Side-chain swaps in a minibinder against a Moraxella DUF11 domain-containing protein

This site on a DUF11 domain-containing protein from Moraxella poses a problem of mixed chemistry. Its strands offer backbone groups for hydrogen bonding, while the side chains around them range from methionine and phenylalanine to arginine and aspartate. A binder has to pair with the backbone while accommodating both oily and charged neighbours.

Target sequence: MNAFVVSKDAAGNETLTPVGMNTPISKGQIVEYQGLFTNHGTNRVRKMVATMDIPKGAELVGNIEPAIAQATMDGGRFVNMPIRVSVNGQAQELPLANYKGLRWTIEELGIGATAVVKYRAKIQ

Starting 93-residue minibinder: MVRVFQLLDPNGKVKAIATKFPDGRIRLDYKPPDPNVDEFSYSVRMSGDKATITVENARPPFRVEYDARTNTFTAIYTDPDGTEVRRELRRIQ

Structure prediction before any mutation:
């Protein structure tokens, strides 16, 4: 899993800076987390399920790619996004900040192919 | 520096190889007991400093857990008598 601090320059362009010794993360920053999954084998990967837990101390804010994903509010049960909950008998969308993890299903990952999944979170 | 780890079956044949790359990538090469298996389904779960790779079509079940804090790979699989076994992969490089 790769992490990048998201920032804007004076022209409003977004830039991604890798997290490391020279670019630590701090409260209030937006970080993009990326998962790259490459089929290095000599066989087809018929199906790959990629699950990324939202780090403790971070809240999901969006930029979920691919946009078709499943999510969990408790770390165990995944449902198609958006998560809906009943509050006083009324169906409501769960705020993204309460999501605990994201899951993607990637069909037919060819030899040498790379699947990329990503999301952004705000550091608390 | 690339680090290579292996798991052997009781007969000394390679059951799996895991590779840790300097840039943080990990790779699993699973060797199925049935040589006719030529396609795979995987699930990967990433949580903090840990990653778990499950070979979903493995019979018997097989998965590997990686812990970045200790730089260790642990295989979890079922031995022939049905018992779940946990074994750390041995570094060979």
């Amino acid at each position: 899993m790769n992490a990048f601090v998201v920032s804007k320059d004076a022209a409003g362009n977004e830039t991604l800076t890798p997290v490391g010794m020279n670019t630590p993360i701090s409260k209030g920053q937006i970080v993009e987390y990326q998962g790259l999954f490459t089929n290095h084998g000599t066989n087809r990967v018929r199906k790959m399920v990629a699950t990324m837990d939202i780090p403790k101390g971070a809240e999901l804010v969006g930029n979920i790619e691919p946009a078709i994903a499943q999510a969990t509010m408790d770390g165990g049960r995944f449902v198609n996004m958006p998560i809906r909950v009943s509050v006083n008998g009324q169906a409501q969308e769960l705020p993204l900040a309460n999501y605990k993890g994201l899951r993607w299903t990637i069909e037919e990952l060819g030899i040498g192919a790379t699947a990329v999944v990503k999301y952004r979170a705000k550091i608390q | 520096m690339v680090r290579v780890f292996q798991l052997l079956d009781p007969n000394g044949k390679v059951k799996a190889i895991a590779t840790k790359f300097p840039d943080g990538r990990i790779r699993l090469d699973y060797k199925p007991p049935d040589p006719n298996v030529d396609e795979f389904s995987y699930s990967v779960r990433m949580s903090g400093d840990k990653a778990t790779i499950t070979v979903e079509n493995a019979r018997p079940p097989f998965r590997v857990e990686y812990d970045a804090r200790t730089n260790t790979f642990t295989a979890i699989y079922t031995d022939p008598d049905g018992t779940e076994v946990r074994r750390e992969l041995r570094r060979i490089q």

All structures and outcomes here are computed predictions, with no experimental support. In the starting model, binder strand 4 pairs with the target from Arg44 to Asp53. Each variant is made from, and compared with, the best design so far, called the working design.

The swap M46F changes binder Met46 in strand 4, which rests against target Met1 and Phe37. From what the model says, it likely has no effect on binding. The ring contacts target Met1, Gly35, Leu36 and Met52, and the backbone bonds to target Thr51 and Asp53 persist. One hydrophobic side chain seems to stand in for another, and the working design is unchanged.

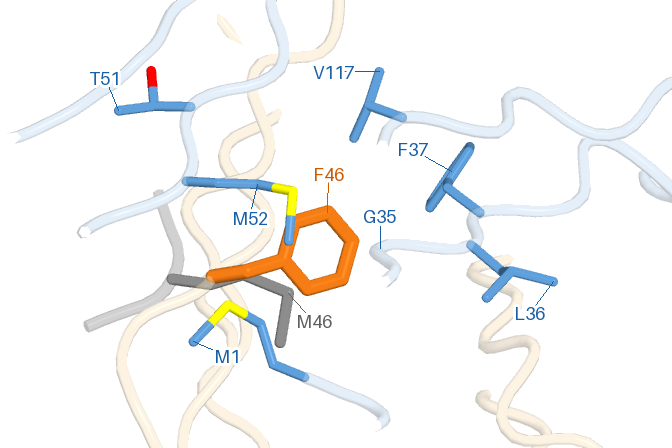
M46F, with the old side chain gray, the new one orange, and target residues including Met1, Leu36, Phe37 and Met52 blue. Dashes in these pictures mark polar contacts in a single prediction; the text follows the consensus of the predictions, so the two can differ.

M46E puts a carboxylate in place of the same methionine, beside target Met1 and Phe37. Given this swap, the binder is predicted to bind far worse. The glutamate hydrogen-bonds to the backbone of target Met1 but loses target Phe37. A charge in these oily surroundings may be costly, at least in this version of the binder, and Met46 stays.

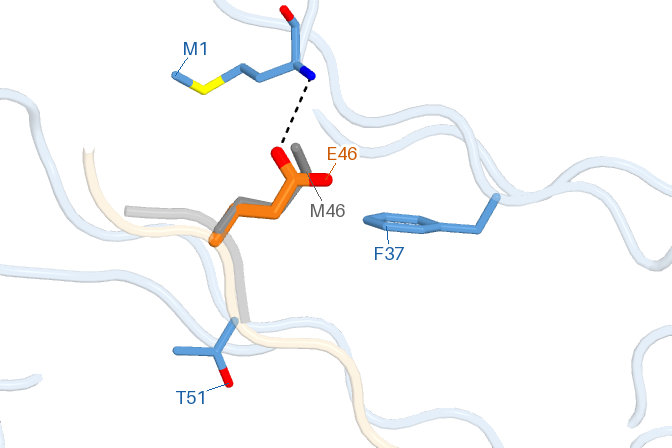
M46E beside target Met1, Phe37 and Thr51.

V44Y enlarges binder Val44, a strand 4 residue that touches target Phe37 and pairs with target Val49 and Thr51. The variant's predicted affinity is far lower than that of the working design. Tyrosine keeps the same partners, so the contacts do not explain the loss, though the ring may be too bulky for the space.

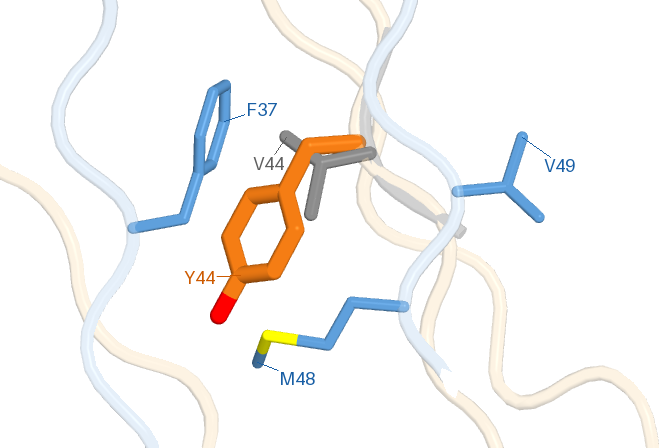
V44Y beside target Phe37, Met48 and Val49.

S41E replaces binder Ser41 in strand 4, which only grazes target Arg46 and Lys47. Upon this swap, the complex is predicted to form more readily. Glutamate lies against both residues and forms a salt bridge with target Arg46, while binder Glu39 gains one with target Arg44. A longer, acidic side chain probably complements this basic patch. S41E enters the working design.

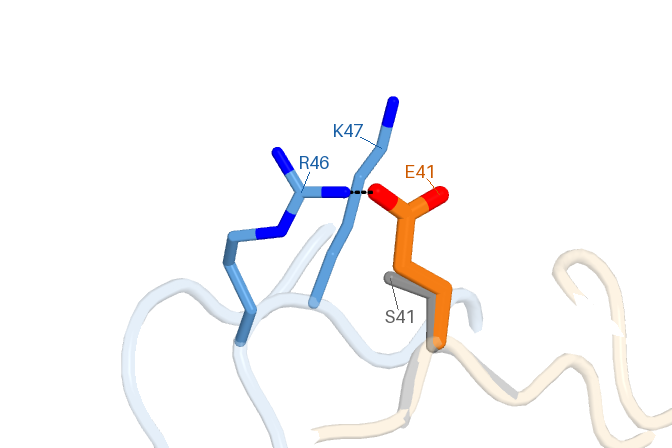
S41E beside target Arg46 and Lys47.

R25T, F40L and R45H come together. Binder Arg25 in strand 3 brushes target His40, and binder Phe40 in strand 4 rests on target Asn43. Binder Arg45 contacts target Thr51, Gly75 and Phe78 and forms a salt bridge with target Asp53. In this binder, the combination reduces predicted binding and is dropped. Binder Thr25 makes little contact and Leu40 keeps the old partners, while His45 trades the salt bridge for a hydrogen bond. The loss cannot be assigned to any one swap.

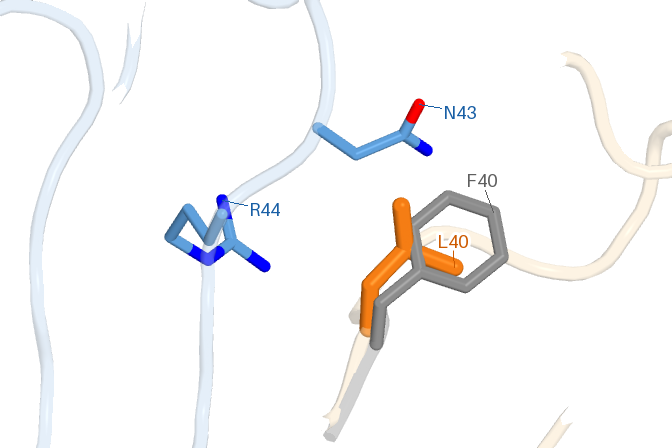
F40L beside target Asn43 and Arg44.

R27G removes the side chain of binder Arg27 in strand 3, which leans on target His40. According to the model, this likely enhances binding. Glycine itself makes little contact, but binder Thr19 and Phe21 in strand 2 now reach the histidine, with Thr19 forming a hydrogen bond. The long arginine may have kept these neighbours away. R27G is carried forward alongside S41E.

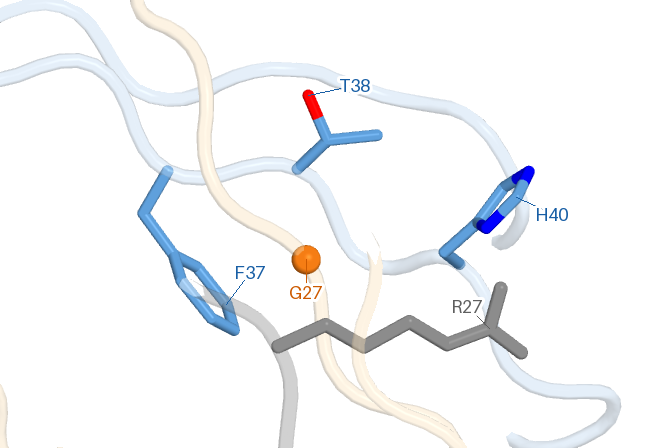
R27G beside target Phe37, Thr38 and His40.

G48M adds a side chain to binder Gly48, a loop residue whose backbone bonds to that of target Met1. With this swap, the binder is expected to bind no differently. Methionine touches target Met1, Ala3 and Tyr33, but the backbone bond disappears, as does the hydrogen bond from binder Ser47 to target Asp53. Gains and losses may cancel, and glycine stays.

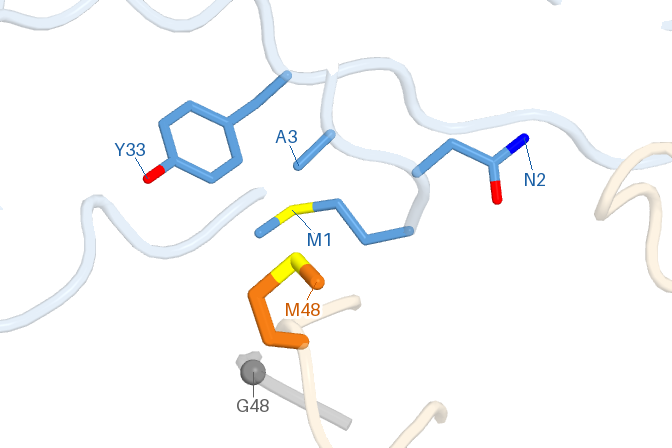
G48M beside target Met1, Asn2, Ala3 and Tyr33.

R45K keeps the positive charge of binder Arg45, which now touches target Thr51 and forms a salt bridge with target Asp53. The variant's modelled affinity seems about the same as the working design's. Lysine only skims the threonine and loses the salt bridge, which suggests that this ion pair contributes little. The swap is not adopted.

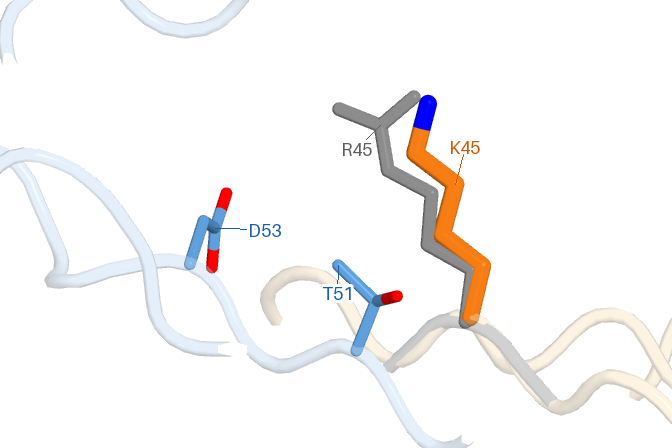
R45K beside target Thr51 and Asp53.

Another variant combines R25N, G48W and I53M. Binder Arg25 now lies against target Leu36 and Thr114, binder Gly48 bonds to target Met1, and binder Ile53 in strand 5 touches target Phe37. Upon these swaps, the complex is predicted to form far less readily. The asparagine hydrogen-bonds to target Thr38 and the tryptophan reaches target Met1, Tyr33 and Pro55, but the methionine finds no lasting contact, and binder Thr19 lets go of target His40. Poorer packing at target Phe37 and His40 may outweigh the additions, although no swap is isolated.

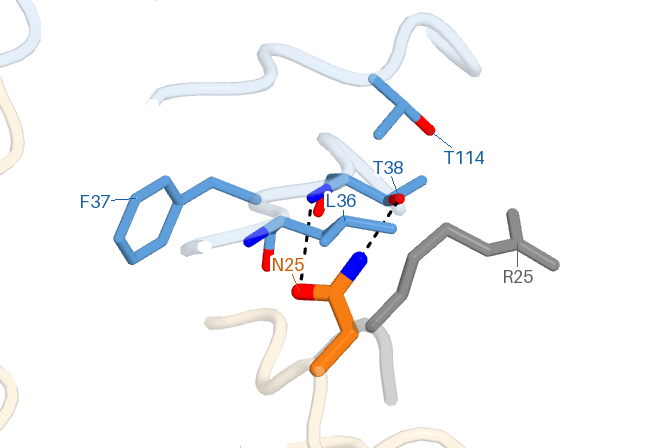
R25N beside target Leu36, Phe37, Thr38 and Thr114.

D29H alters binder Asp29 in strand 3, next to Gly41 in a target loop. In this binder, the swap does not appreciably alter predicted binding. The histidine also touches target His40, to which binder Leu28 gains a backbone bond. These extra contacts bring no evident benefit, and Asp29 remains.

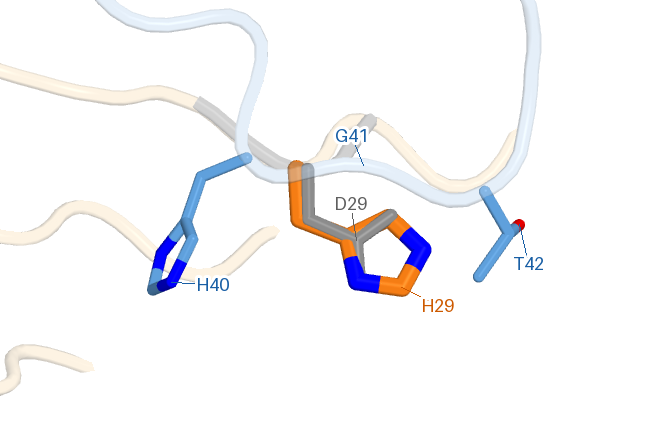
D29H beside target His40, Gly41 and Thr42.

S43T, M46E and R69A are made together. Binder Ser43 in strand 4 grazes target Val49, binder Met46 now sits against target Gly35 and Met52, and binder Arg69, in a loop, has no stable contact. From what the model says, the set likely leaves binding unchanged, and it is not kept. The threonine and alanine add no contacts, while the glutamate touches target Met1 and Phe37. The earlier penalty for M46E thus appears to depend on context, either the companion swaps or those adopted since. The contacts do not settle which.

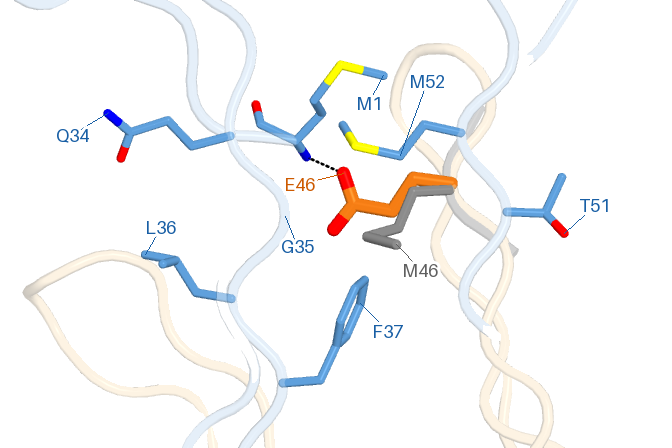
M46E beside target Met1, Gly35, Phe37 and Met52.

V44T introduces a hydroxyl at binder Val44, which now nestles against target Phe37 and Met48. Given this swap, the binder is predicted to bind about as well. Threonine keeps both contacts and the strand pairing. It shares valine's small, branched shape, so the contrast with tyrosine suggests that size matters more here than strict hydrophobicity. Valine stays.

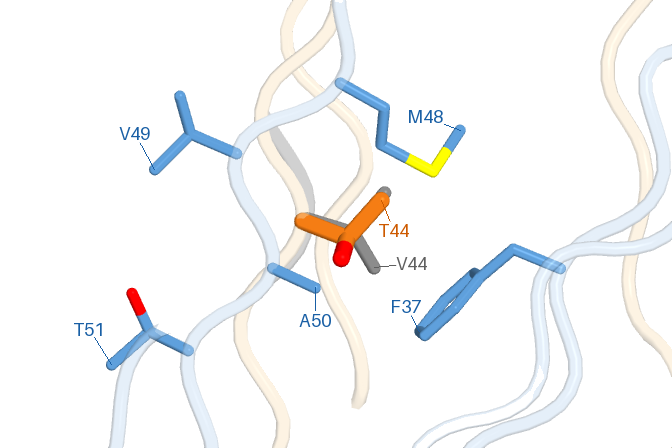
V44T beside target Phe37, Met48, Val49 and Thr51.

E39D, S43T and V44I are all conservative swaps. Binder Glu39, in a loop, forms salt bridges with target Arg44 and Arg46, while binder Ser43 grazes target Val49 and binder Val44 touches target Phe37 and Met48. The variant's computed affinity appears similar to that of the working design, which is retained. Aspartate preserves both bridges, threonine remains peripheral, and isoleucine also reaches target Ala50, although binder Arg45 loses its salt bridge. Conserving charge and branching seems to be sufficient.

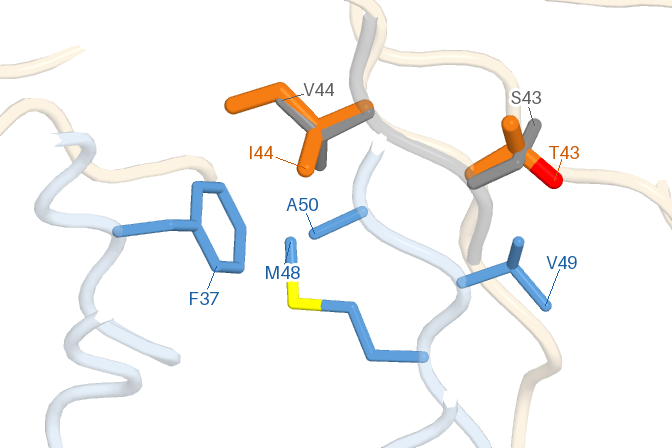
V44I and S43T beside target Phe37, Met48, Val49 and Ala50.

M46F is next combined with A51T and T74I. Binder Met46 touches target Gly35 and Met52, whereas binder Ala51 in strand 5 and Thr74 in strand 7 have no lasting target contact. Upon these swaps, the complex is expected to form more readily. The phenylalanine spans target Met1, Gly35, Leu36, Met52 and Val117, and binder Leu28 gains backbone bonds to target Thr38 and His40. Binder Thr51 only brushes target Met1, and binder Ile74 stays off the interface. Fuller packing by the ring is a plausible reason, but M46F alone is neutral in the starting design, so the credit belongs to the set. All three swaps join the working design.

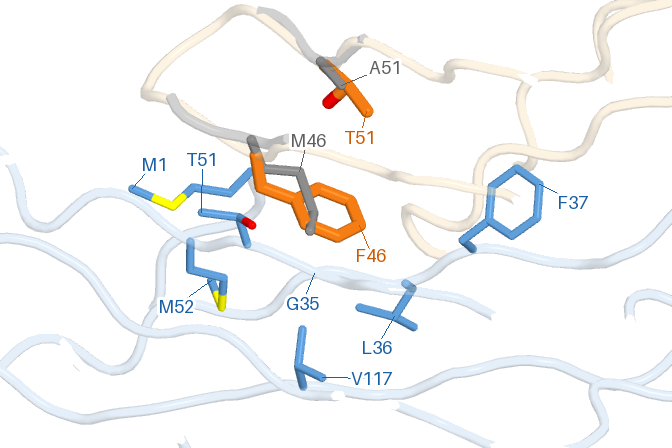
M46F and A51T beside target Met1, Gly35, Leu36, Met52 and Val117.

G27Q, F40Y and R45N change binder Gly27, which lightly meets target Phe37, Thr38 and His40, binder Phe40 on target Asn43, and binder Arg45 by target Thr51 and Asp53. In this binder, they reduce predicted binding and are set aside. Glutamine contacts target Thr38 and His40, while binder Thr19 and Phe21 lose that histidine. Tyrosine keeps the old contacts, and asparagine gives up the salt bridge. The glutamine may obstruct strand 2 much as arginine seems to, though the other swaps could contribute.

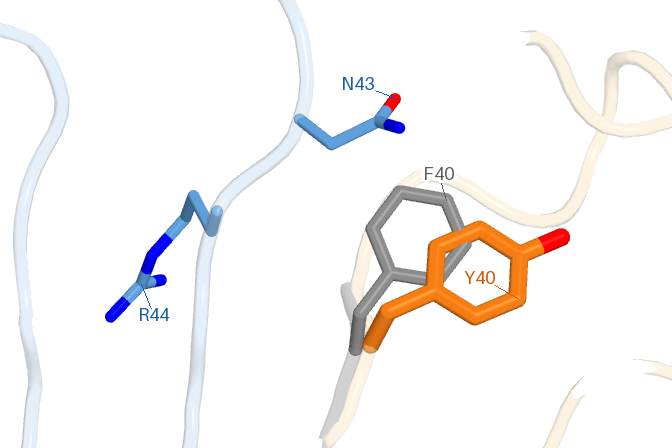
F40Y beside target Asn43 and Arg44.

G27A, L28F and F40L revisit binder Gly27 and Phe40 and also alter binder Leu28 in strand 3, which touches target Phe37 and pairs with target Thr38, His40 and Gly41. The model indicates that they likely have no net effect on binding, and they are not kept. Alanine meets target Thr38 and His40, the new phenylalanine retains target Phe37 but loses the Gly41 bond, and leucine retains target Asn43. Binder Thr19 and Phe21 again release the histidine, so that loss is not always costly. New contacts, including a hydrogen bond from binder Arg25 to target Thr38, may compensate.

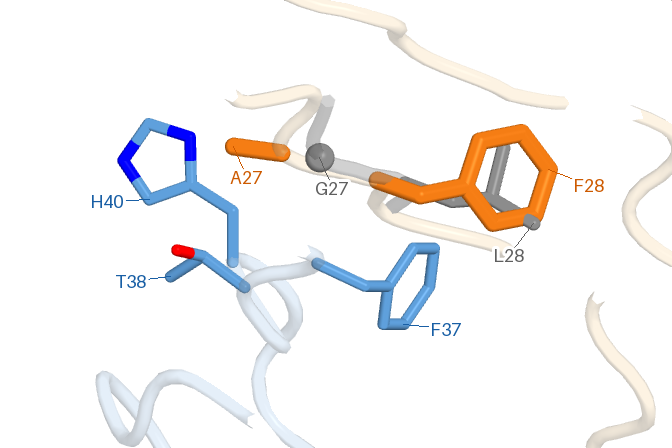
L28F and G27A beside target Phe37, Thr38 and His40.

F21I, E39K and R45P replace binder Phe21, which touches target His40, binder Glu39, which bridges to target Arg44 and Arg46, and binder Arg45, which bridges to target Asp53. Given these swaps, the binder is predicted to bind far worse. The model cannot place it reliably, so no new contacts can be described. Lysine may repel the target arginines, and proline, lacking a backbone NH, may distort strand 4, but the effects are not separated.

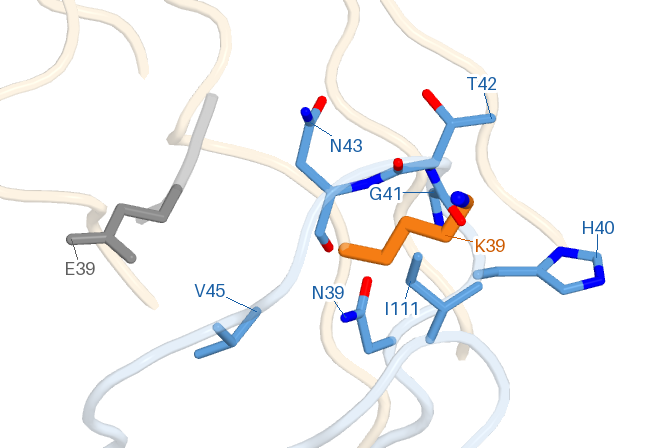
E39K, with the variant laid onto the working design's pose, near target Asn39, His40, Gly41, Thr42 and Asn43.

F21Y, F40I and G48L change binder Phe21 on target His40, binder Phe40 on target Asn43, and binder Gly48, which bonds to target Met1. The variant's predicted affinity seems about the same as the working design's, and it is not adopted. Tyrosine hydrogen-bonds to the histidine as binder Thr19 loses its own bond, perhaps an even trade. Isoleucine preserves the contacts of binder Phe40, and leucine scarcely reaches the target.

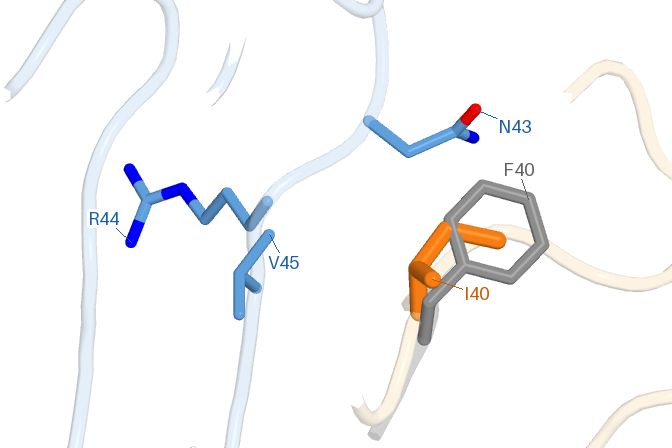
F40I beside target Asn43, Arg44 and Val45.

The best design overall carries R27G, S41E, M46F, A51T and T74I. It is predicted to bind far better than the start, and its interface is modelled with confidence.

Final sequence: MVRVFQLLDPNGKVKAIATKFPDGRIGLDYKPPDPNVDEFEYSVRFSGDKTTITVENARPPFRVEYDARTNTFIAIYTDPDGTEVRRELRRIQ

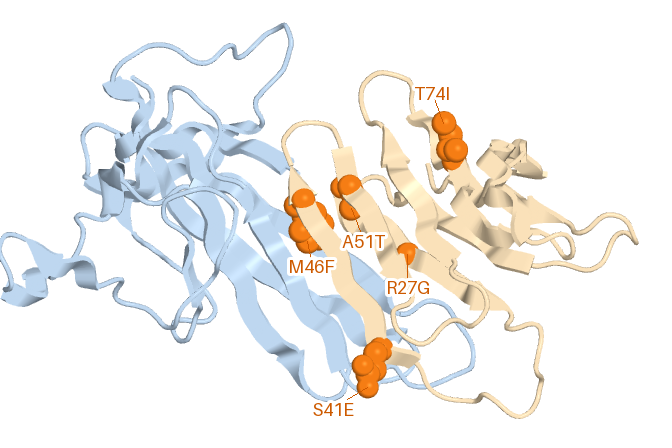
The final complex, with the target pale blue, the binder pale orange, and side chains that differ from the start as orange spheres.

The predictions favor a binder that pairs with the target backbone along two strands. Binder positions 40, 42, 44 and 46 follow the target from Arg44 to Asp53, while binder positions 26 and 28 follow it from Leu36 to Gly41. Acidic side chains at binder positions 39 and 41 suit target Arg44 and Arg46. Binder Leu28, Tyr42, Val44 and Ile53 gather around target Phe37, with position 44 best kept compact and branched, as valine, threonine or isoleucine. A large hydrophobic residue suits binder position 46, near target Met1 and Met52. Glycine at binder position 27 appears to leave room around target His40, and alanine is tolerated in combination. Binder position 40 accepts several hydrophobic side chains, and position 45 accepts lysine as well as arginine.

The predictions argue against tyrosine at binder position 44 and arginine at 27, and mark glutamate at 46 as a risk that depends on context. Enlarging binder Gly48 brings no predicted gain. On the less direct evidence of combined swaps, they also favor keeping binder Ile53 and avoiding a positive charge at position 39 or a proline in strand 4.